# Recognizing a Mixed Polar and Greasy Groove on Archaemetzincin

The target is an archaemetzincin from Methanomicrobiales, a member of a family of zinc-dependent metalloproteases. Its binding site poses a mixed chemical problem. One target strand, Phe89 to Gly93, offers an exposed backbone edge. Around it lie greasy side chains such as Leu82, Met85 and Leu91, acids such as Glu54, Glu58, Glu125 and Glu129, and bases such as Arg94, Arg120 and Arg121. A binder must match each patch in kind.

The structures and binding effects described here are all computed; none has been measured in the laboratory.

Target sequence: MSIILIPIGKVNPADITMLEEPLEAVFSRAVVTGKRIALPAAARNAARNQYDAEVMLEFLSLSGETAGYDRVLGVTDVDLYLPGMNFVFGLAGRRNAVISLHRLRQSFYGLPEDTEVFRRRAVVEAVHELGHTFGLSHCEDPRCVMHFSNTIAETDRKGPAFWTVCHPRVKTGEAGRR

Starting binder, 65 residues: VEEEVERKQGVDLDGWRWLVFSFEDDDGDVFSFSVGNFNKDFTDEEIEEYMEAFMRFVERELRRR

Predicted structure:
């Protein structure tokens, strides 16, 4: 059983395919890139210059490109929001998720581009939004994106999860790199 | 149940503050979204607003069964 990545709108193909190997490693599933689909006009909010992430997720779930796959990750380069939010990086439902690369780039913030930071952020976001759709076991490392708690109070004690996904064999202090 | 919403917060190497909400329903299906601030912690007011937005999203998804 496999995961399919679906480009939504114009997205640099390299920014999609870079997710394949990290996601395969995390989920122990084959990951393939499917055909790009068009941005749904119904999701566009022109006044915000953004797309409604929930409408995007619904549009993705209705696409025939997803038939025969266990899980679907839509990847777009347009900015996403939900009502009540200024933006979101991503959104996940029952077996489908969507992420936006738009705000994960350093250049969005007026900083010099950094491909490695961008890739790490994209992988973390993709892993989180997809992770729950598989019933993936919780990671015991509190820095892991898949480490969950049963209450809101416990989440304030968790450290950055990004490290665990990108460097699973590296603990604090980078002992293996010395 | 609303008390079952999980929230996660983290900081990456560039000073990003990540905030993630998730909810697992009785069937084991999970819903989530994520948001970030660059070089800025989330205020309690922002967290409350985002929690409400997340809860509304979850409620809509559960109605779609």
């Amino acid at each position: 059983m496999s995961i399919i990545l679906i480009p939504i709108g114009k997205v640099n193909p390299a920014d999609i395919t870079m997710l394949e190997e990290p996601l395969e490693a995390v989920f122990s599933r084959a990951v393939v890139t499917g055909k790009r689909i068009a941005l749904p006009a119904a999701a566009r909010n022109a006044a915000r210059n953004q797309y409604d992430a929930e409408v995007m997720l619904e549009f993705l779930s209705l696409s025939g490109e997803t038939a025969g796959y266990d899980r679907v990750l839509g990847v777009t380069d347009v900015d996403l929001y939900l009502p009540g939010m200024n933006f979101v990086f991503g959104l996940a439902g029952r077996r489908n998720a969507v992420i936006s690369l738009h705000r994960l780039r350093q250049s969005f913030y007026g900083l010099p581009e950094d491909t490695e930071v961008f890739r790490r952020r994209a992988v973390v976001e993709a892993v989180h939004e997809l992770g729950h759709t598989f019933g993936l076991s919780h990671c015991e490392d509190p820095r892991c994106v898949m480490h969950f708690s049963n209450t809101i109070a416990e989440t304030d004690r968790k450290g950055p999860a990004f490290w665990t996904v990108c460097h699973p064999r590296v603990k604090t202090g980078e002992a293996g790199r010395r | 149940v609303e008390e079952e919403v999980e929230r996660k917060q983290g900081v990456d190497l560039d000073g990003w503050r990540w905030l993630v909400f998730s909810f697992e329903d009785d069937d084991g299906d999970v819903f989530s979204f994520s948001v970030g601030n660059f070089n800025k912690d989330f205020t309690d007011e922002e967290i409350e607003e985002y929690m409400e937005a997340f809860m509304r999203f979850v409620e809509r998804e559960l109605r779609r069964r």

The binder has three strands and a helix. Strand 3 pairs with the target's exposed strand through binder Ser32 and Ser34, strands 1 and 2 reach towards the target's arginines, and the helix lies near target Glu54 and Met85. Each design below is made from the running best, the design with the tightest predicted binding so far, and is compared with it.

## 1. E61Q

This design changes one helix residue, E61Q. It is predicted to bind more tightly than the running best and takes its place. Binder Glu61 sits close to target Glu54, acid beside acid. Gln61 hydrogen-bonds to Glu54 instead, while the binder's backbone keeps its hydrogen bond to target Arg94. Removing a like-charge clash probably helps, although the whole pose also shifts, and binder Phe57 now touches target Leu82.

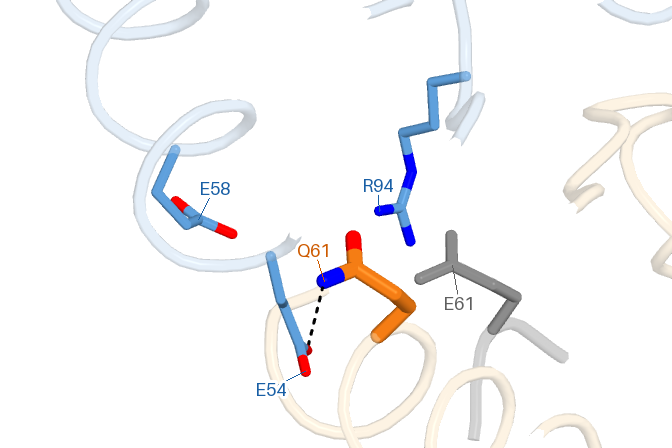
E61Q, with target residues Glu54, Glu58 and Arg94; the old side chain is gray, the new one orange and the target blue. Throughout, dashed lines are the polar contacts of just the one model drawn; a bond that most other predictions lack is treated as absent in the text.

## 2. W16Q and F57I

This design combines W16Q in strand 2 with F57I in the helix. It is predicted to bind far more weakly, so the running best stays. Binder Trp16 lies against target Phe89, Leu104 and Arg121, and binder Phe57 against Glu54, Leu82 and Leu91. With both replaced, the model no longer settles on a reliable arrangement, so there are no new contacts to interpret. The loss of two large aromatic surfaces is a likely cause, but the pair cannot show which matters more.

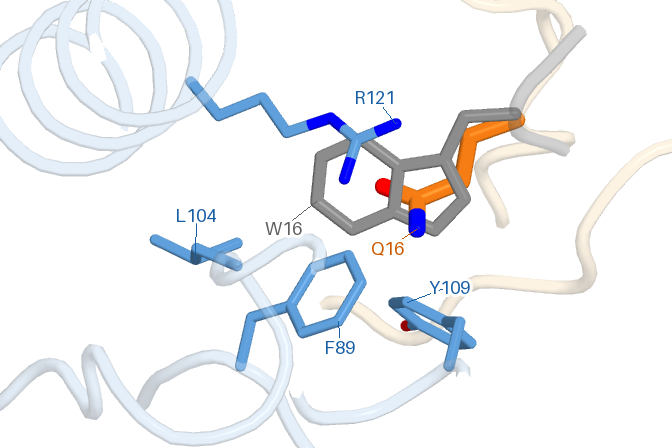
W16Q, with target residues Phe89, Leu104, Tyr109 and Arg121.

## 3. W16V and R17F

Here strand 2 carries two neighboring mutations, W16V and R17F. Predicted binding is about level with the running best, which is kept. Val16 retains only a slight contact with target Arg121, and residue 17 has no lasting contact with the target either before or after. Binder Trp18 gains target Val124, while binder Phe38 loses Leu111. The contacts do not explain why so much lost surface at position 16 costs so little.

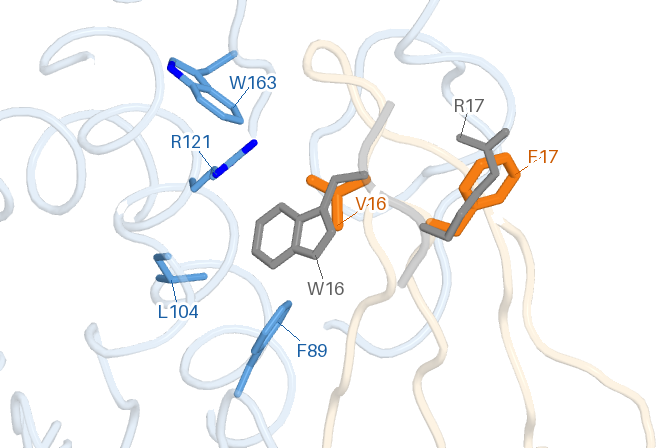
W16V and R17F, with target residues Phe89, Leu104, Arg121 and Trp163.

## 4. S34M and V35W

Strand 3 receives S34M and V35W. The pair is predicted to weaken binding, and the running best is unchanged. Binder Ser34 hydrogen-bonds to target Glu125 and Glu129. Met34 keeps the backbone pairing with Phe89 and Gly90 but only rests against Phe89, Glu125 and His128. Trp35 holds the old contacts with Met85 and Phe87, adds Val88, and hydrogen-bonds to the backbone of Phe87. A plausible reason for the loss is that methionine cannot hydrogen-bond to the two acids as serine does, though the bulk of Trp35 may also contribute.

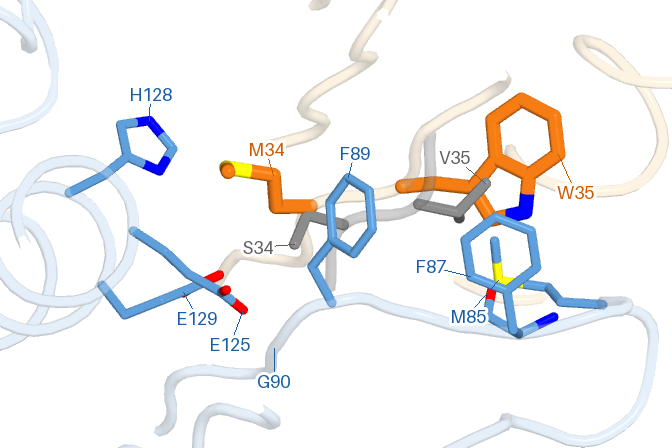
S34M and V35W, with target residues Met85, Phe87, Phe89, Gly90, Glu125, His128 and Glu129.

## 5. V30N and Y50G

This design joins V30N in strand 3 to Y50G in the helix. It is predicted to bind about as tightly as the running best, which carries on. Binder Val30 touches target His132 and Gly135; Asn30 keeps His132 and hydrogen-bonds to its backbone, but gives up Gly135. Gly50 leaves only a trace of Tyr50's contact with target Met85. The new hydrogen bond may offset some lost surface, but the pair does not separate the two effects.

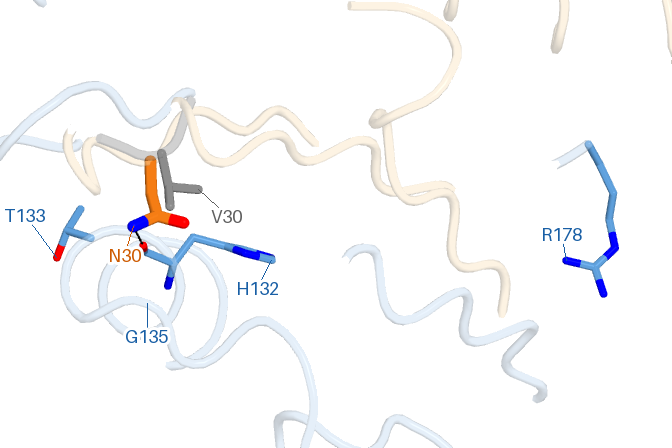
V30N, with target residues His132, Thr133, Gly135 and Arg178.

## 6. L13R and F31Y

The mutations are L13R, in the loop after strand 1, and F31Y in strand 3. Together they are predicted to strengthen binding, and both are carried forward. Binder Leu13 touches target Asp156, whereas Arg13 is modelled near Arg120, a like charge. Tyr31 keeps Phe31's contacts with target Gly93 and Arg94. Elsewhere, binder Trp18 gains Val124 and binder Arg64 loses its packing on Glu58. These contacts do not account for the gain, and neither mutation can claim it alone.

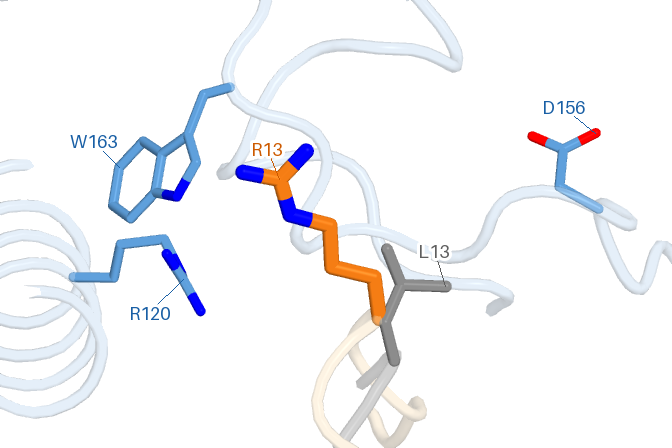
L13R, with target residues Arg120, Asp156 and Trp163.

## 7. D14T and F38M

This design pairs D14T, in the loop after strand 1, with F38M at the end of strand 3. The predicted binding is essentially unchanged, and the running best remains in place. Binder Asp14 forms salt bridges with target Arg120 and Arg121; Thr14 keeps one hydrogen bond, to Arg121. Met38 still touches Tyr109 but not Leu111. Binder Trp16 gains a hydrogen bond to Tyr109, and binder Phe57 gains contact with target Leu57, which may compensate in part.

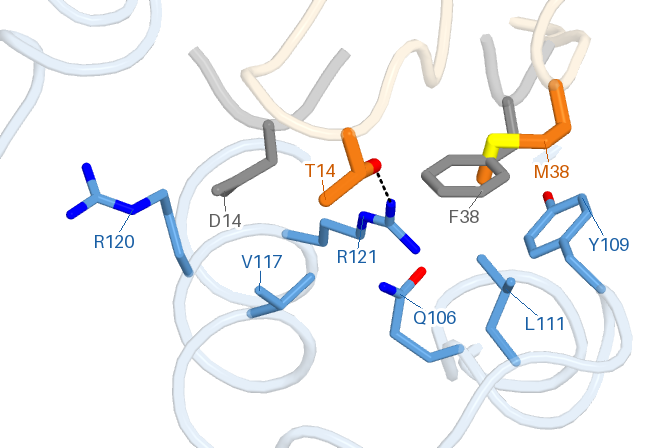
D14T and F38M, with target residues Gln106, Tyr109, Leu111, Val117, Arg120 and Arg121.

## 8. K8F and V35T

K8F in strand 1 is combined with V35T in strand 3. This design is predicted to bind more tightly and becomes the running best. Binder Lys8 hydrogen-bonds to the backbone of target Ser137 and lies along Phe148; Phe8 instead meets Trp163. Val35 touches Phe87 and Val88, while Thr35 touches Met85 and hydrogen-bonds to the backbone of Phe87. Binder Tyr50 also gains a hydrogen bond to Asn86. An aromatic residue suits an aromatic neighbor, and threonine adds polarity where backbone is exposed, but the two contributions remain unseparated.

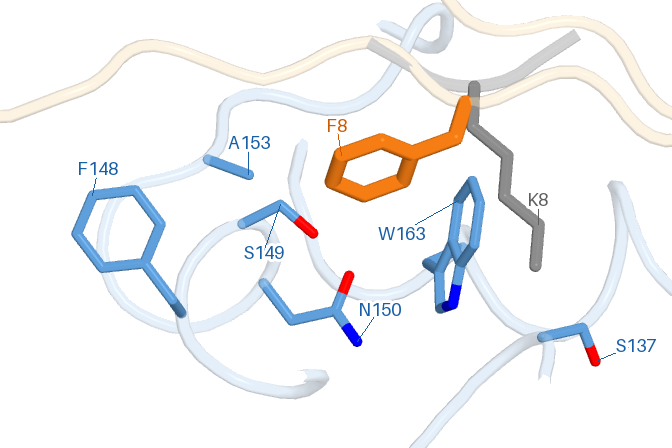
K8F, with target residues Ser137, Phe148, Ser149, Asn150, Ala153 and Trp163.

## 9. E24R and F33L

The mutations here are E24R in strand 2 and F33L in strand 3. Binding is predicted to be tighter, and both mutations join the running best. Binder Glu24 has only a slight contact with target Lys171, while Arg24 hydrogen-bonds to the backbone of Gly135. Leu33 touches the same four residues as Phe33: Leu82, Met85, Val88 and Leu91. The new hydrogen bond is the clearest gain, but a better fit of the smaller Leu33 cannot be excluded.

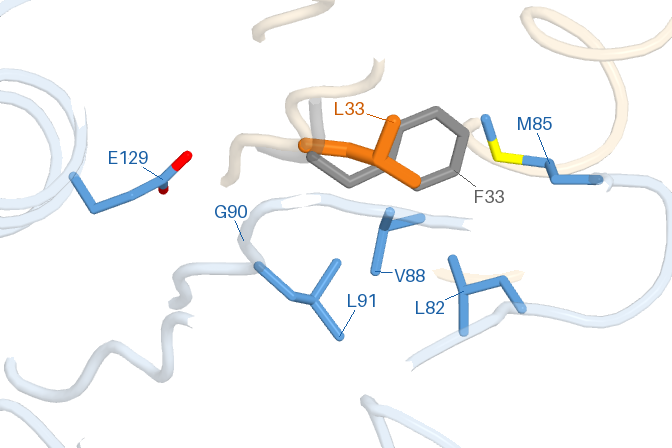
F33L, with target residues Leu82, Met85, Val88, Gly90, Leu91 and Glu129.

## 10. G10A and Y50D

G10A in strand 1 comes with Y50D in the helix. The design is predicted to bind about as well as the running best, which is retained. Residue 10 stays at the margin, its faint contact moving from target Ser149 to Phe148. Asp50 still touches Met85 but loses Tyr50's hydrogen bond to Asn86. That bond therefore seems to contribute little, unless G10A hides a cost.

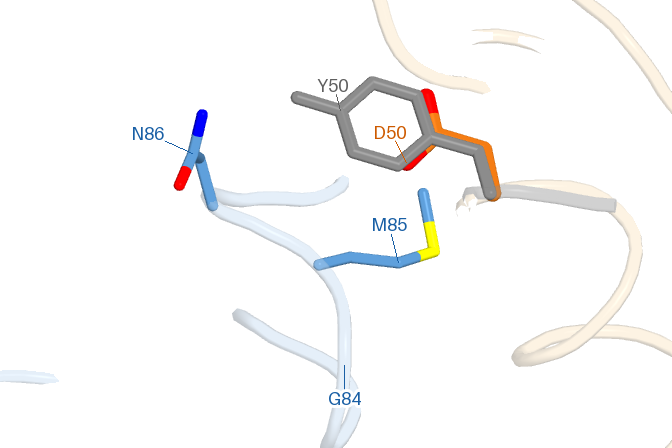
Y50D, with target residues Gly84, Met85 and Asn86.

## 11. V20S and G36A

This design carries V20S in strand 2 and G36A in strand 3. No clear change in binding is predicted, and the running best stands. Ser20 keeps Val20's contact with target Phe148. Ala36 rests on Phe89, where Gly36 only grazes Phe87 and Phe89. Binder Arg24 adds packing against Gly135, while binder Trp16 loses Arg103. With the main contacts preserved, a level result is unsurprising.

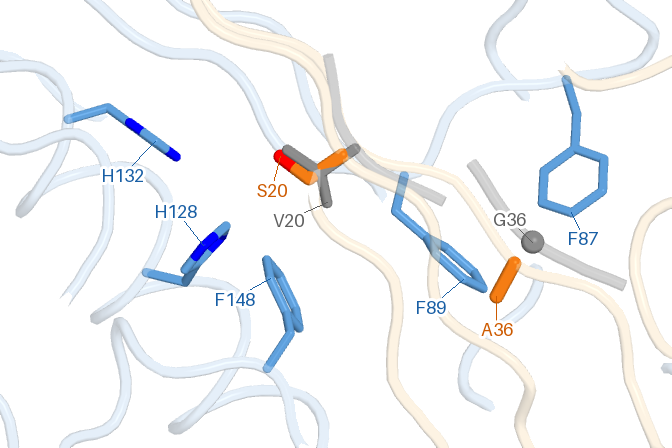
V20S and G36A, with target residues Phe87, Phe89, His128, His132 and Phe148.

## 12. F8Y and R60Y

F8Y in strand 1 is tested with R60Y in the helix. Predicted binding hardly differs from that of the running best, which is kept. In the running best, Phe8 now lies against target His138 and Phe148, and Tyr8 keeps both. Tyr60 still touches Glu54 but, lacking a positive charge, loses Arg60's salt bridge with it. Binder Arg64 also loses its salt bridge with Glu54, and binder Phe57 loses Leu82, while binder Arg56 gains a hydrogen bond to the backbone of Pro83. The contacts do not show why these losses cost so little.

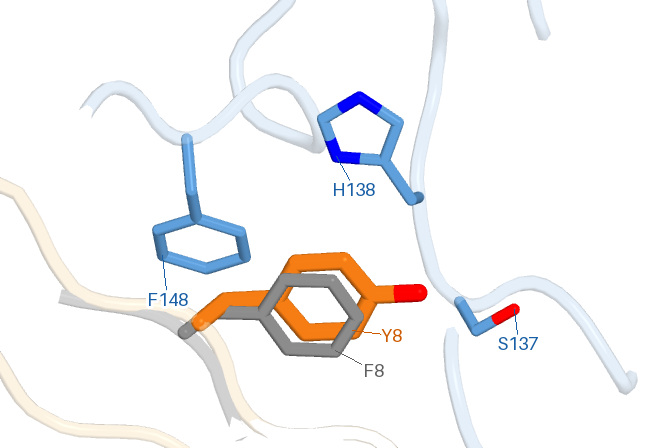
F8Y, with target residues Ser137, His138 and Phe148.

## 13. E49R

A single helix mutation, E49R, reverses a charge. It is predicted to leave binding about the same, so the running best continues. Both Glu49 and Arg49 make only a slight contact with target Gly84. Binder Arg65 gains contact with Arg94, and binder Phe8 loses Phe148. Position 49 probably lies too far out for its charge to matter much.

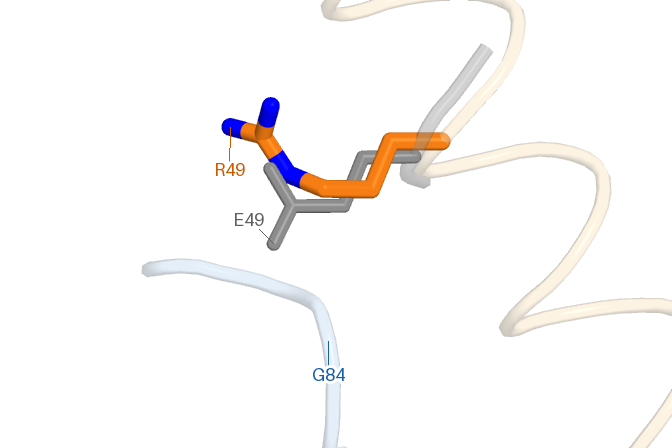
E49R, with target residue Gly84.

## 14. V11I and A53V

V11I in strand 1 is joined by A53V in the helix, each adding a little greasy bulk. The predicted binding stays level, and the running best is not replaced. Ile11 keeps target Ile152, loses Asn150 and gains a backbone hydrogen bond to Thr155. Val53 adds Leu82 to Ala53's contacts with Gly84 and Met85. Against this, three binder interactions vanish: Asp14's salt bridge with Arg120, Val30's backbone pairing with Arg94 and Tyr50's hydrogen bond to Asn86. Gains and losses may roughly cancel.

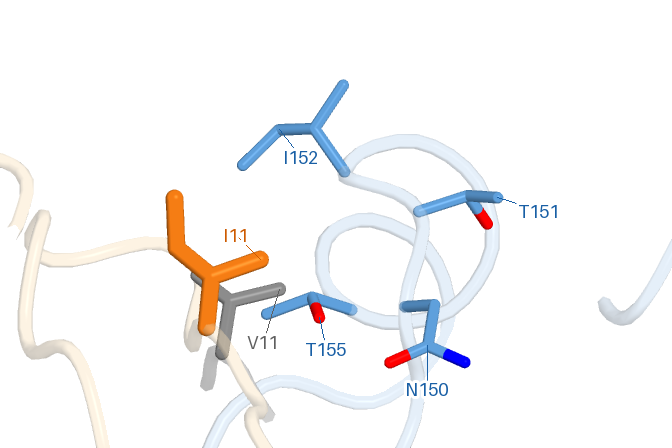
V11I, with target residues Asn150, Thr151, Ile152 and Thr155.

## 15. D12L and G36P

This design places D12L in strand 1 and G36P in strand 3. It is predicted to bind far more weakly, and the running best is untouched. Binder Asp12 forms a salt bridge with target Arg121; uncharged Leu12 cannot, and only grazes Ile152, Thr155 and Lys158. Pro36 gains contact with Phe87 and Phe89. Binder Trp16 loses Arg103, and binder Tyr50 loses its hydrogen bond to Asn86. The lost charge pairing is a likely contributor, but Pro36 may also do harm that contacts do not reveal.

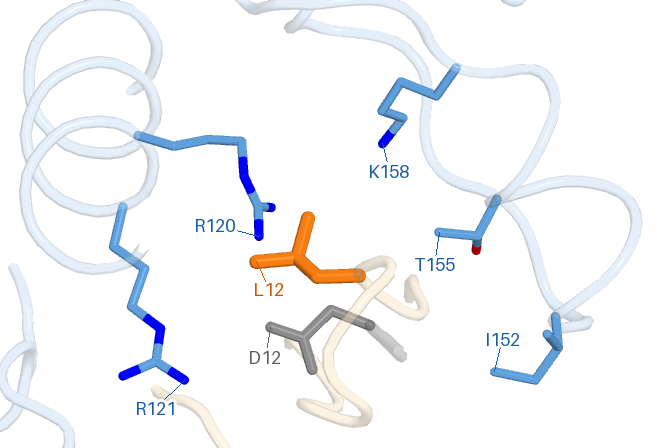
D12L, with target residues Arg120, Arg121, Ile152, Thr155 and Lys158.

## 16. Y50D

Y50D now appears by itself in the helix. Binding is predicted to be about as tight as before, and the running best keeps Tyr50. As in the earlier pairing with G10A, Asp50 still touches target Met85 but lacks the hydrogen bond to Asn86. Tested alone, the mutation suggests that neither the aromatic ring nor that hydrogen bond is essential here.

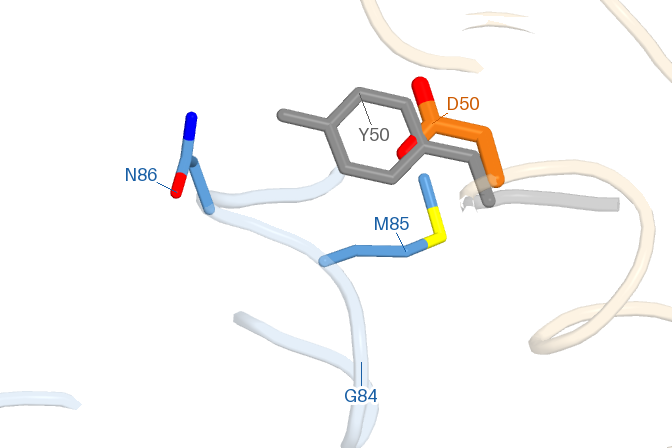
Y50D, with target residues Gly84, Met85 and Asn86.

## 17. E49L and Y50R

Two adjacent helix residues change, E49L and Y50R. The design is predicted to match the running best closely without displacing it. Leu49 has no lasting contact with the target, while Arg50 preserves both the contact with Met85 and the hydrogen bond to Asn86. Binder Ser34 gains a backbone hydrogen bond to Glu129, but binder Arg24 loses its bond to the Gly135 backbone and binder Leu33 loses Leu82. Arg50's polar, extended side chain seems an adequate stand-in for tyrosine.

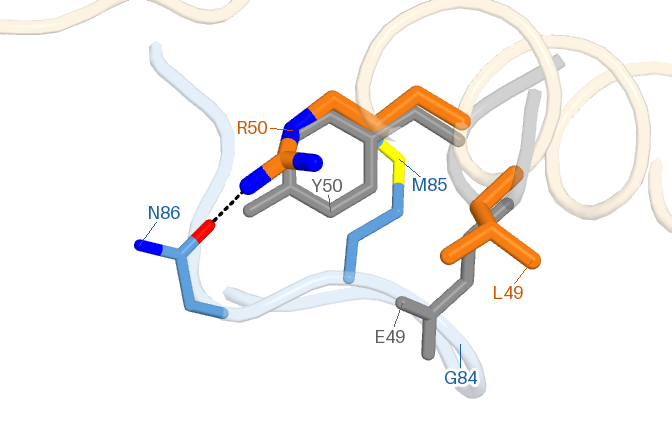
E49L and Y50R, with target residues Gly84, Met85 and Asn86.

## 18. E49S

This design carries only E49S, a small polar replacement in the helix. Predicted binding is again about the same, and the running best is retained. Ser49, like Glu49, has just a slight contact with target Gly84. With so little contact to alter, a neutral result is reasonable.

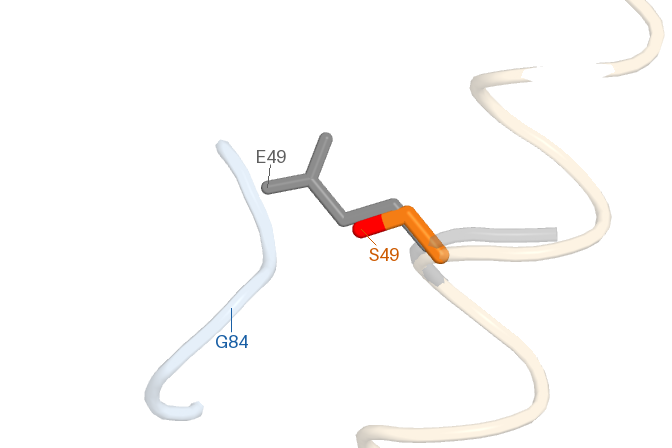
E49S, with target residue Gly84.

## The overall best

The best design carries K8F, L13R, E24R, F31Y, F33L, V35T and E61Q, and is predicted to bind far more tightly than the starting binder. In its model, binder Arg13 forms a salt bridge with target Asp156, a contact not seen when L13R first appears.

Final binder: VEEEVERFQGVDRDGWRWLVFSFRDDDGDVYSLSTGNFNKDFTDEEIEEYMEAFMRFVERQLRRR

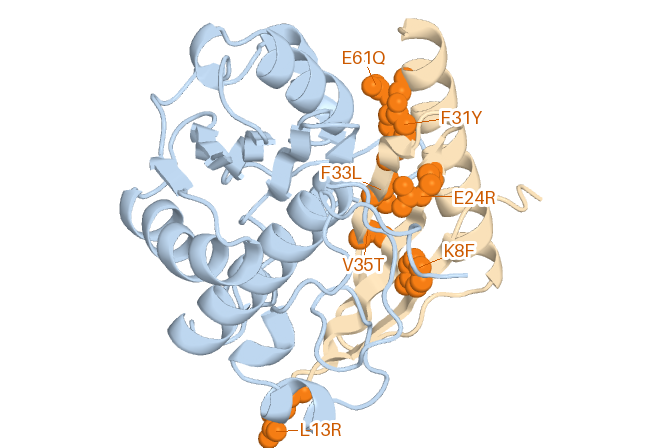
The whole final complex, with the target pale blue, the binder pale orange and the side chains that differ from the start shown as orange spheres.

## What this target wants from a binder

The predictions favor a strand that pairs with target Phe89 to Ala92 and carries small polar side chains. Ser34 suits Glu125 and Glu129; Thr35 suits the Phe87 backbone. Large residues at both positions together are disfavored. Leu33 fills the greasy pocket around Leu82, Met85, Val88 and Leu91.

Facing Arg121, an acid at position 12 looks valuable, though its loss is tested only alongside G36P. Asp14 appears more replaceable. At position 8, Phe and Tyr look equally suitable beside His138 and Phe148. Arg24 can reach the Gly135 backbone, and Arg13 can pair with Asp156.

On the helix, the predictions favor Gln61 over an acid beside Glu54. Arg60 and Arg64 match the charge of Glu54 and Glu58, although R60Y is tolerated alongside F8Y. Phe57 and Trp16 supply broad greasy contact; losing both is costly, yet W16V with R17F is not. Positions 49 and 50 accept varied side chains, leaving them free for other needs.

Above all, avoid placing acids against the target's glutamates, giving up the charge facing Arg121, or stripping away several large aromatic contacts at once.